Researcher: A histidine surrounded by phenylalanines marks this site on a putative copper-binding protein from Microvirga.

The target sequence is: MRTALIIATLAVTFCGNASAATRLSVGTRVQPVDIVLSDFAFTPQNLRLHHGQVYQLRLMNRGSGAHNLAAPEFFAAAQINPGDGAAVSGGRIEVGKGETRTVTLTPVAAGRYGMTCTHFLHASFGMTGSITVD

The starting 93-residue minibinder is: SYLARQLRKLKRKIKKLLKKIKKAIKNSDKYSKSKQKQIKKINSGMKDVKAFRKLLARKLKRPNPNRRRIRRKLNLLQRSHKKLKKQFYKVVA

Co-folded model of the target and the binder:
């Protein structure tokens, strides 16, 4: 009695649930955006984004102390990747000295949004900027 | 130059005040918890004043520095230092 059952090795293709959601956004790649936090500036100071585009914001603190990027209206008007929600607390991203923080998001509302560092005196020293979403 | 002399003078004042704040932090158990929090906030502000002074000093050394902007920011920095100094001595009095 001979019945050969050939069992093909099942390749598990579902490691990319987040990648599948990204690829279902037709023609969209995750665009990296670097923002340097320094004493006492954002670089770039004025950020330009396109609504509907997925961005990975990479906040790099090159200053001598802690900094943040506070943009509560911008973050409220964006779809923040579910794994990154905790990184945006109170409409701001805190970045410790020498740290890098990443947040993946999609801006969904066109507009001009302010961003500041809310650490004491930092905005007075000039740590302010803008995010324009087209 | 005037700006360079004022920045050096401020560097010495910042160093003196930070030294006094460091001593107060070392002896923090003689202060209430509210005063301990105030001393820590003043320390953080003075470290930022120190960093901003260093930035202005570097900008002044660049070719063709923007002296008007540097002077305006120096005035802000001197006021911030004076305010933090006043707050510190009020807390530790």
């Amino acid at each position: 009695m001979r019945t050969a059952l050939i069992i093909a090795t099942l390749a598990v293709t579902f490691c990319g649930n987040a990648s599948a959601a990204t690829r279902l956004s037709v023609g969209t790649r995750v665009q990296p955006v670097d923002i340097v936090l320094s004493d006492f500036a954002f670089t770039p100071q004025n950020l330009r984004l396109h609504h509907g585009q997925v961005y990975q914001l990479r906040l790099m603190n090159r200053g001598s102390g802690a900094h943040n990027l506070a943009a509560p209206e911008f973050f409220a008007a964006a779809q923040i990747n579910p794994g990154d929600g905790a990184a945006v607390s109170g409409g701001r991203i805190e970045v410790g000295k020498g740290e890098t923080r990443t947040v993946t998001l999609t801006p969904v509302a066109a507009g001009r949004y302010g961003m500041t560092c809310t650490h004491f005196l930092h905005a007075s020293f000039g740590m302010t900027g803008s995010i324009t979403v087209d | 130059s005037y700006l360079a002399r004022q920045l050096r003078k401020l560097k010495r004042k910042i160093k003196k005040l930070l030294k006094k704040i460091k001593k107060a932090i070392k002896n923090s158990d003689k202060y209430s918890k509210s005063k301990q929090k105030q001393i820590k906030k003043i320390n953080s502000g003075m470290k930022d004043v120190k960093a901003f002074r260093k930035l202005l000093a570097r900008k002044l050394k660049r070719p063709n520095p923007n002296r008007r902007r540097i002077r305006r920011k120096l005035n802000l920095l001197q006021r911030s230092h004076k305010k933090l100094k006043k707050q510190f001595y009020k807390v530790v009095a």

Modeller: All structures and binding effects here are computed, not measured. The target's site comprises helical His122, Ser124 and Phe125, plus loop residues Asp39, Phe40, Ser64, Phe120 and Leu121. Every other residue we name is the binder's, whose second and third helices face the site. Each design is built on and compared with the template, the best so far.

Researcher: Take histidine in place of Ala51, which touches Phe40, and isoleucine in place of Leu84, which touches Phe120. Is that enhancing, neutral or detrimental?

Modeller: Detrimental to predicted affinity. Both keep their partners and His51 reaches Asp39, but Asp48 stops packing against Phe40 and His122. Either substitution could be responsible.

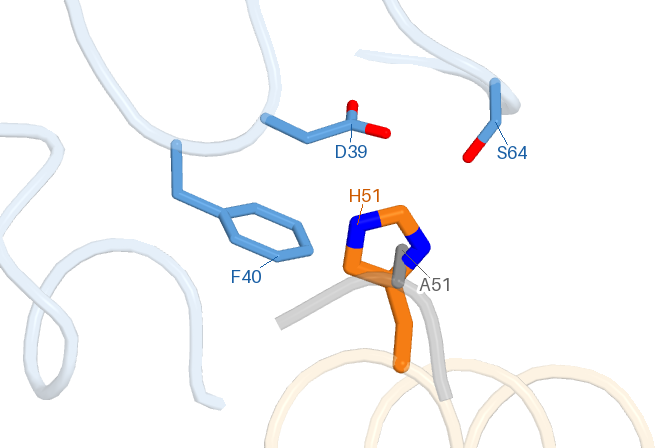
Histidine in place of Ala51 near Asp39, Phe40 and Ser64, with old side chains gray, new ones orange and target residues blue. These views use one predicted model apiece and draw its polar contacts as dashes; the description keeps to bonds found in a majority of the models.

Researcher: Could glutamine in place of both Ala51 and Leu84 give a tighter hold?

Modeller: No, the modelled hold is looser. Gln51 hydrogen-bonds to Asp39 and Ser64, but Gln84 hardly reaches Phe120. Exposed hydrogen bonds, competing with water, may not repay that lost hydrophobic contact.

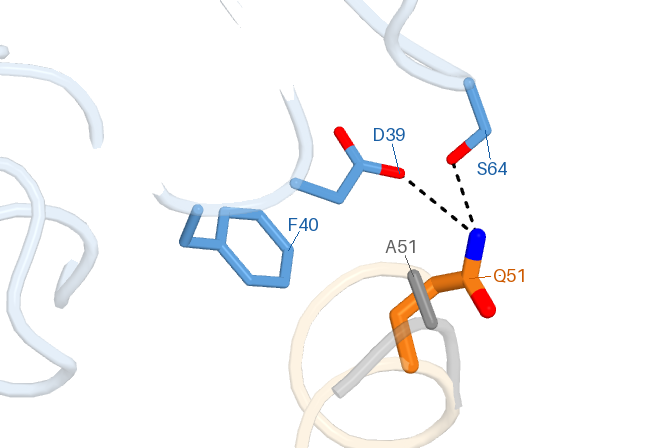
Glutamine in place of Ala51, with Asp39, Phe40 and Ser64.

Researcher: Your verdict on tyrosine in place of Gly45, which grazes Phe120 and Leu121, with phenylalanine in place of Ala51, beside Phe40?

Modeller: Neutral, as predicted. The pose shifts, with Tyr45 against Phe120 and Phe51 against Phe40, while Asp48 loses its contacts, including its hydrogen bond to His122. Gains and losses may cancel.

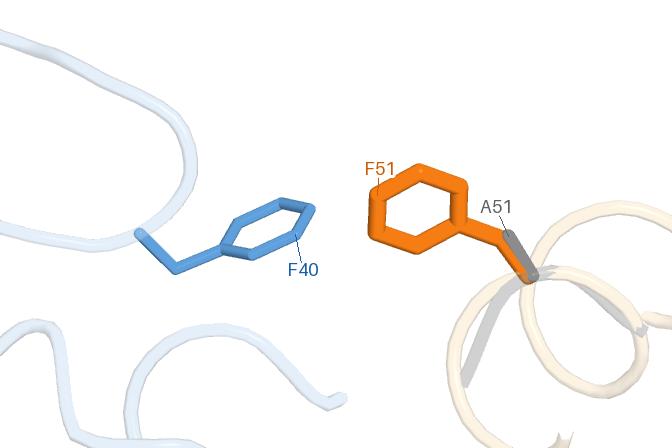
Phenylalanine in place of Ala51 beside Phe40, with the old binder laid onto the new pose.

Researcher: Phe52 rests against Phe40 and Phe125; Val49 skims Leu121 and Phe125, and Leu55 skims Asp39 and Phe40. With leucine in place of Val49, tyrosine in place of Phe52 and methionine in place of Leu55, does the binder hold as well?

Modeller: Just as well, by prediction. Leu49 reaches Phe125, Tyr52 keeps both partners and Met55 stays marginal. These conservative substitutions seem to preserve the fit.

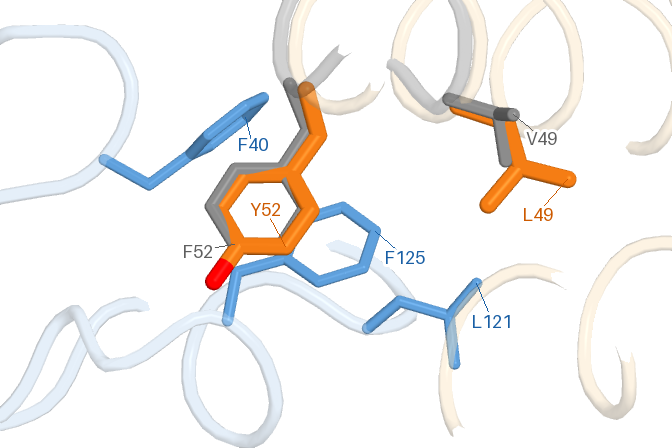
Tyrosine in place of Phe52 and leucine in place of Val49, with Phe40, Leu121 and Phe125.

Researcher: Is isoleucine in place of Phe52 favourable, together with tryptophan in place of Leu77? Both old residues touch Phe125.

Modeller: No, it is predicted to be strongly unfavourable. No reliable binding arrangement emerges. Tryptophan may be too bulky, though isoleucine could contribute.

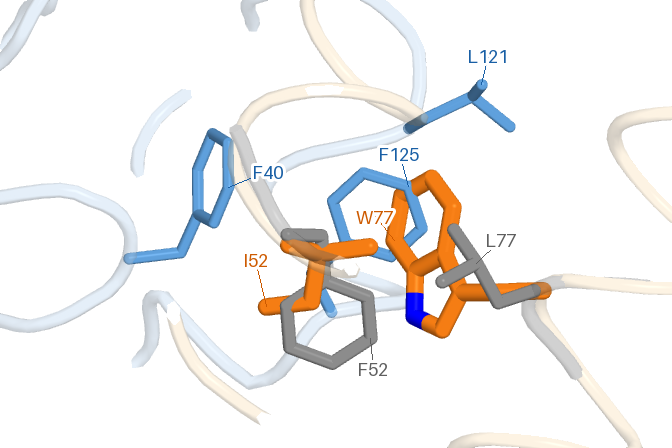
Tryptophan in place of Leu77 and isoleucine in place of Phe52, laid onto the earlier pose, with Phe40, Leu121 and Phe125.

Researcher: Classify asparagine in place of Gly45, at the fringe of Phe120, with valine in place of Ile25 and aspartate in place of Asn66, both lacking steady target contact.

Modeller: Enhancing for computed affinity, so this becomes the template. Asn45 lies against Phe120, and the pose shifts: Phe52 gains Leu121 and His122, and Leu56 gains Phe125, while Asp48 leaves Phe40 and Leu76 leaves Phe125. Asn45 is the plausible contributor, as the other two remain off the target, but it is not isolated.

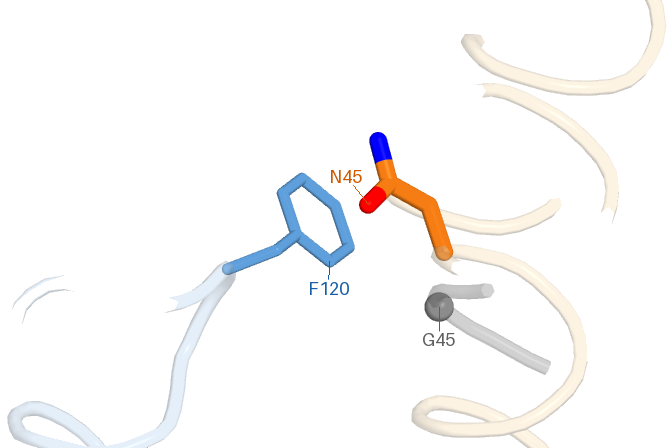
Asparagine in place of Gly45, with Phe120.

Researcher: Phe52 now touches Phe40, Leu121, His122 and Phe125. Could tyrosine in its place, with tryptophan in place of Leu56, beside Phe125, tighten the hold?

Modeller: No, the expected hold loosens. Tyr52 hydrogen-bonds to Phe125's backbone, but the pose moves, and neither Trp56 nor Leu77 stays against Phe125. Tyrosine was tolerated earlier, which casts suspicion on the tryptophan.

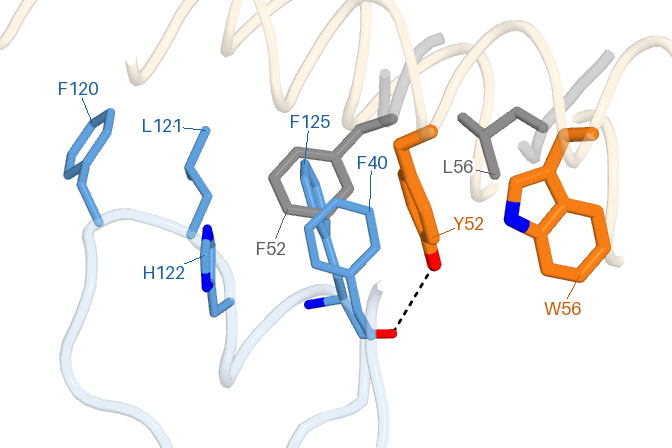
Tyrosine in place of Phe52 and tryptophan in place of Leu56, with Phe40, Phe120, Leu121, His122 and Phe125.

Researcher: Your verdict on threonine in place of Asp48, which hydrogen-bonds to His122, and alanine in place of that same Phe52?

Modeller: A large predicted benefit, making this the template. Thr48 keeps the hydrogen bond and packs against Phe40, Phe120 and His122. Ala52 retains Phe40 and Phe125, and Leu55 reaches Phe40. Removing the ring may let the helix settle closer, where threonine offers both a hydroxyl and a methyl.

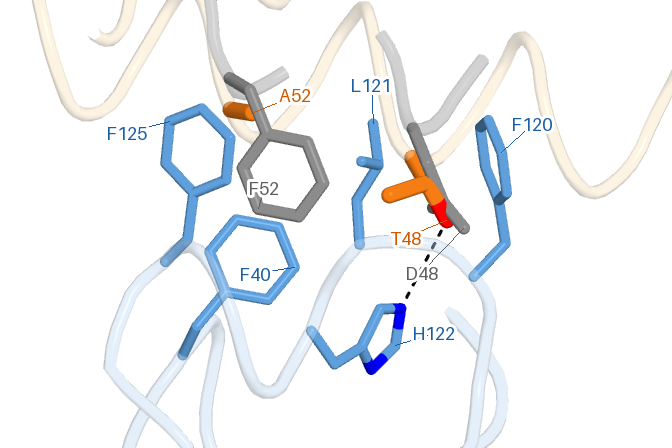
Alanine in place of Phe52 and threonine in place of Asp48, with Phe40, Phe120, Leu121, His122 and Phe125.

Researcher: Does it hold as well with aspartate in place of Asn45, against Phe120, and phenylalanine in place of Ala52, against Phe40 and Phe125?

Modeller: Less well, in the prediction. Asp45 keeps Phe120 and Phe52 regains Leu121 and His122, but Thr48 loses its hydrogen bond, and both it and Ala51 leave Phe40. The ring may prop the helix away, although the new charge could also matter.

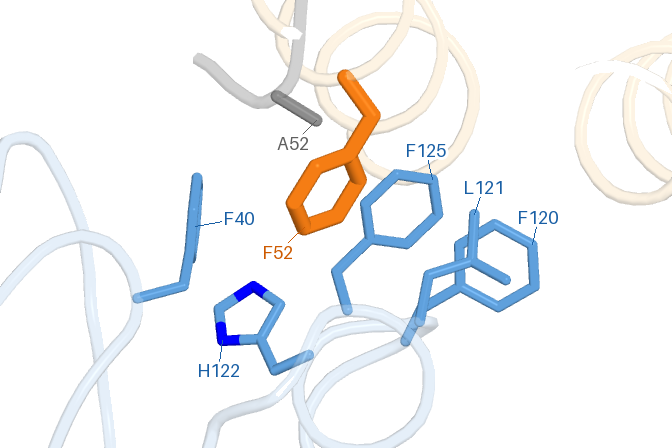
Phenylalanine in place of Ala52, with Phe40, Phe120, Leu121, His122 and Phe125.

Researcher: Is glutamate in place of Leu76, which touches Leu121, favourable alongside tyrosine in place of Leu77, which touches Phe125?

Modeller: No, the prediction is much worse, with no trustworthy pose. A charge against a hydrophobic patch and a larger ring at 77 are both plausible causes.

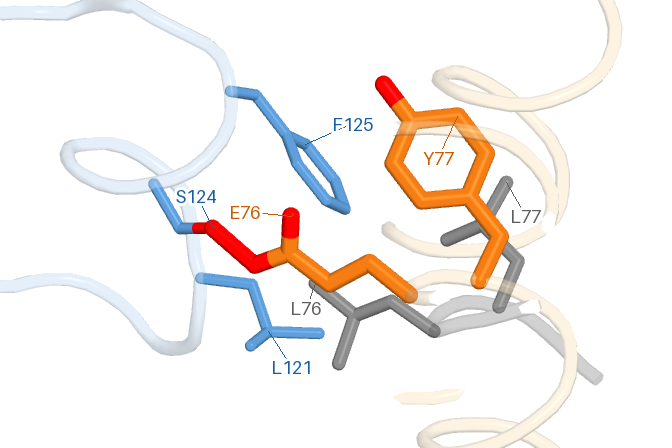
Glutamate in place of Leu76 and tyrosine in place of Leu77, with Leu121, Ser124 and Phe125.

Researcher: How would you class alanine in place of Lys23 and isoleucine in place of Gln78, neither in steady contact with the target?

Modeller: Neutral for modelled affinity, probably because both positions stay outside the interface.

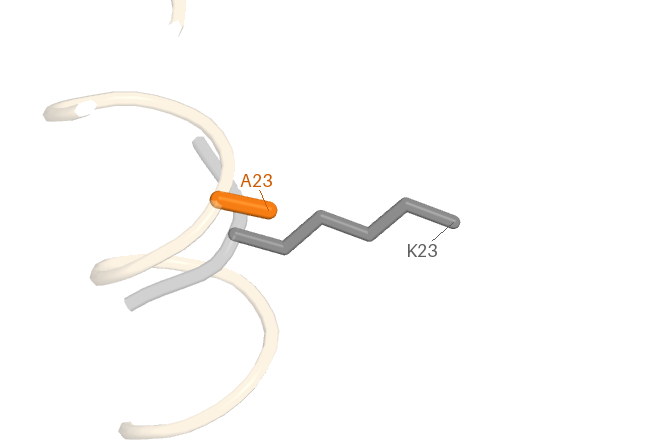
Alanine in place of Lys23, with no target residue near enough to draw.

Researcher: Could valine in place of Asn45, against Phe120, and methionine in place of Ser80, which brushes Phe120 and Leu121, tighten the hold?

Modeller: No, a looser hold is predicted. Both touch Phe120, but Leu84 loses it, Leu55 leaves Phe40, and Leu76 trades Leu121 for Phe125. Methionine may displace useful packing, or valine may suit the helix poorly.

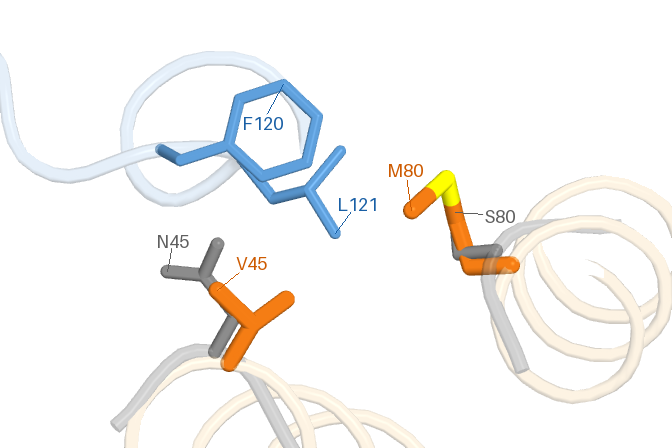
Methionine in place of Ser80 and valine in place of Asn45, with Phe120 and Leu121.

Researcher: Your verdict on arginine in place of Leu55, against Phe40, plus leucine in place of Ile42 and tyrosine in place of Asn43, both without steady target contact?

Modeller: Detrimental, as computed. Arg55 still touches Phe40 and the others stay clear, so the contacts don't explain the drop.

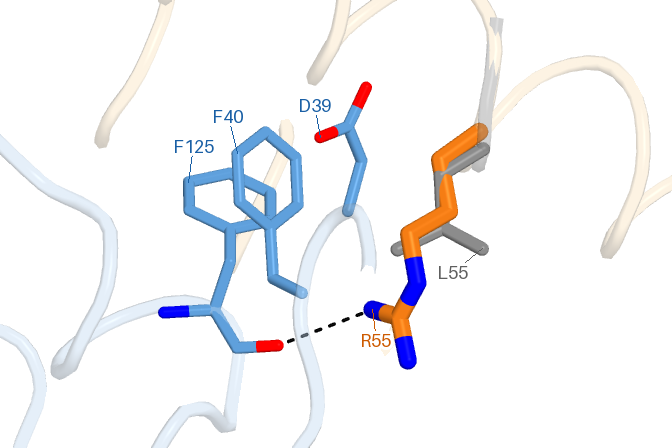
Arginine in place of Leu55, with Asp39, Phe40 and Phe125.

Researcher: Does it hold as well with valine in place of Ile14, arginine in place of Lys22 and alanine in place of Lys54? None steadily touches the target.

Modeller: About as well, by prediction. The replacements make no lasting contact either.

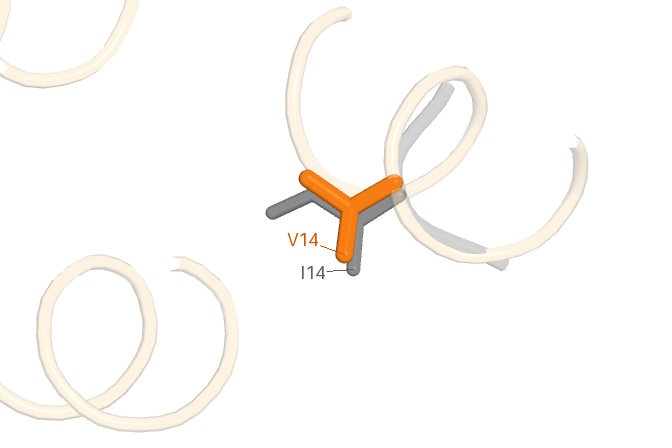
Valine in place of Ile14, with no target residue near enough to draw.

Researcher: Is isoleucine in place of Leu76, against Leu121, favourable with phenylalanine in place of Leu77, against Phe125?

Modeller: No, predicted binding is far weaker. Ile76 moves to Ser124 and Phe77 keeps Phe125, but Thr48's hydrogen bond and the packing of Leu55 and Leu56 disappear. Hydrophobicity alone seems insufficient. Every design with a ring at 77 fares badly, though each carries another substitution.

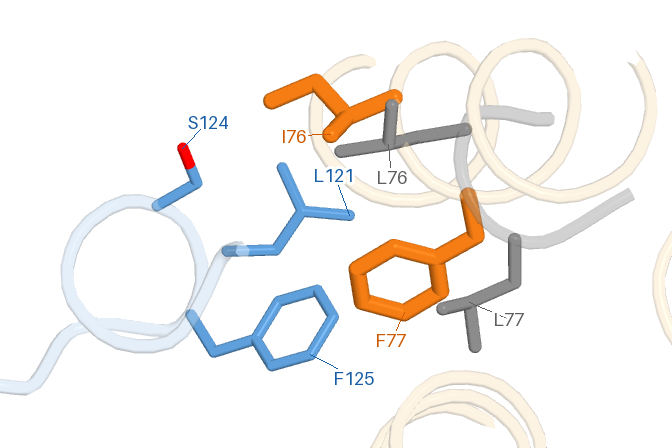
Isoleucine in place of Leu76 and phenylalanine in place of Leu77, with Leu121, Ser124 and Phe125.

Researcher: Classify aspartate in place of Thr48, threonine in place of Ala51 and glycine in place of Ala52. All three old residues touch Phe40; Thr48 also meets Phe120 and His122, and Ala52 meets Phe125.

Modeller: Neutral in the prediction, so the template stays. Asp48 keeps the His122 hydrogen bond, Thr51 touches Asp39 and Phe40, and Gly52 makes little contact. This suggests that room at 52 matters more than threonine at 48.

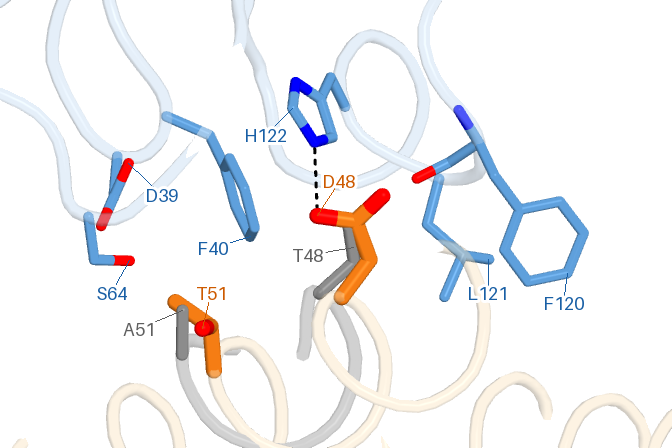
Aspartate in place of Thr48 and threonine in place of Ala51, with Asp39, Phe40, Ser64, Phe120, Leu121 and His122.

Researcher: Which design is best overall?

Modeller: The one carrying Val25, Asn45, Thr48, Ala52 and Asp66. It has a confidently modelled interface and is predicted to bind far better than the start.

Its sequence is: SYLARQLRKLKRKIKKLLKKIKKAVKNSDKYSKSKQKQIKKINSNMKTVKAARKLLARKLKRPNPDRRRIRRKLNLLQRSHKKLKKQFYKVVA

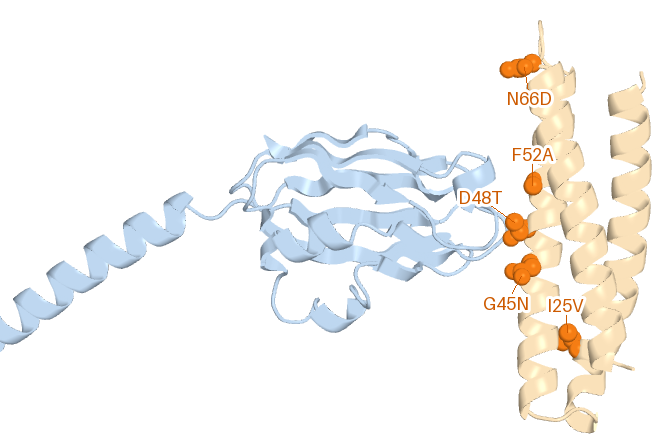
The final complex, with the target pale blue, the binder pale orange and side chains that differ from the start as orange spheres.

Researcher: What does this target want from a binder?

Modeller: The predictions favor a small residue at 52, between Phe40 and Phe125, and a hydrogen-bond partner for His122 at 48, either threonine or aspartate. Around these, they favor leucines: 55 against Phe40, 56 and 77 against Phe125, 76 against Leu121 and 84 against Phe120. Asn45 also covers Phe120, Ala51 meets Phe40, and Lys73 rests on Phe125 while hydrogen-bonding to Ser124's backbone.

They argue against rings at 56 or 77, a ring at 52 alongside Thr48, bulk at 80, and charged or polar replacements for those leucines, though all these come from combined substitutions. A close fit to the target's rings appears to count for more than larger side chains.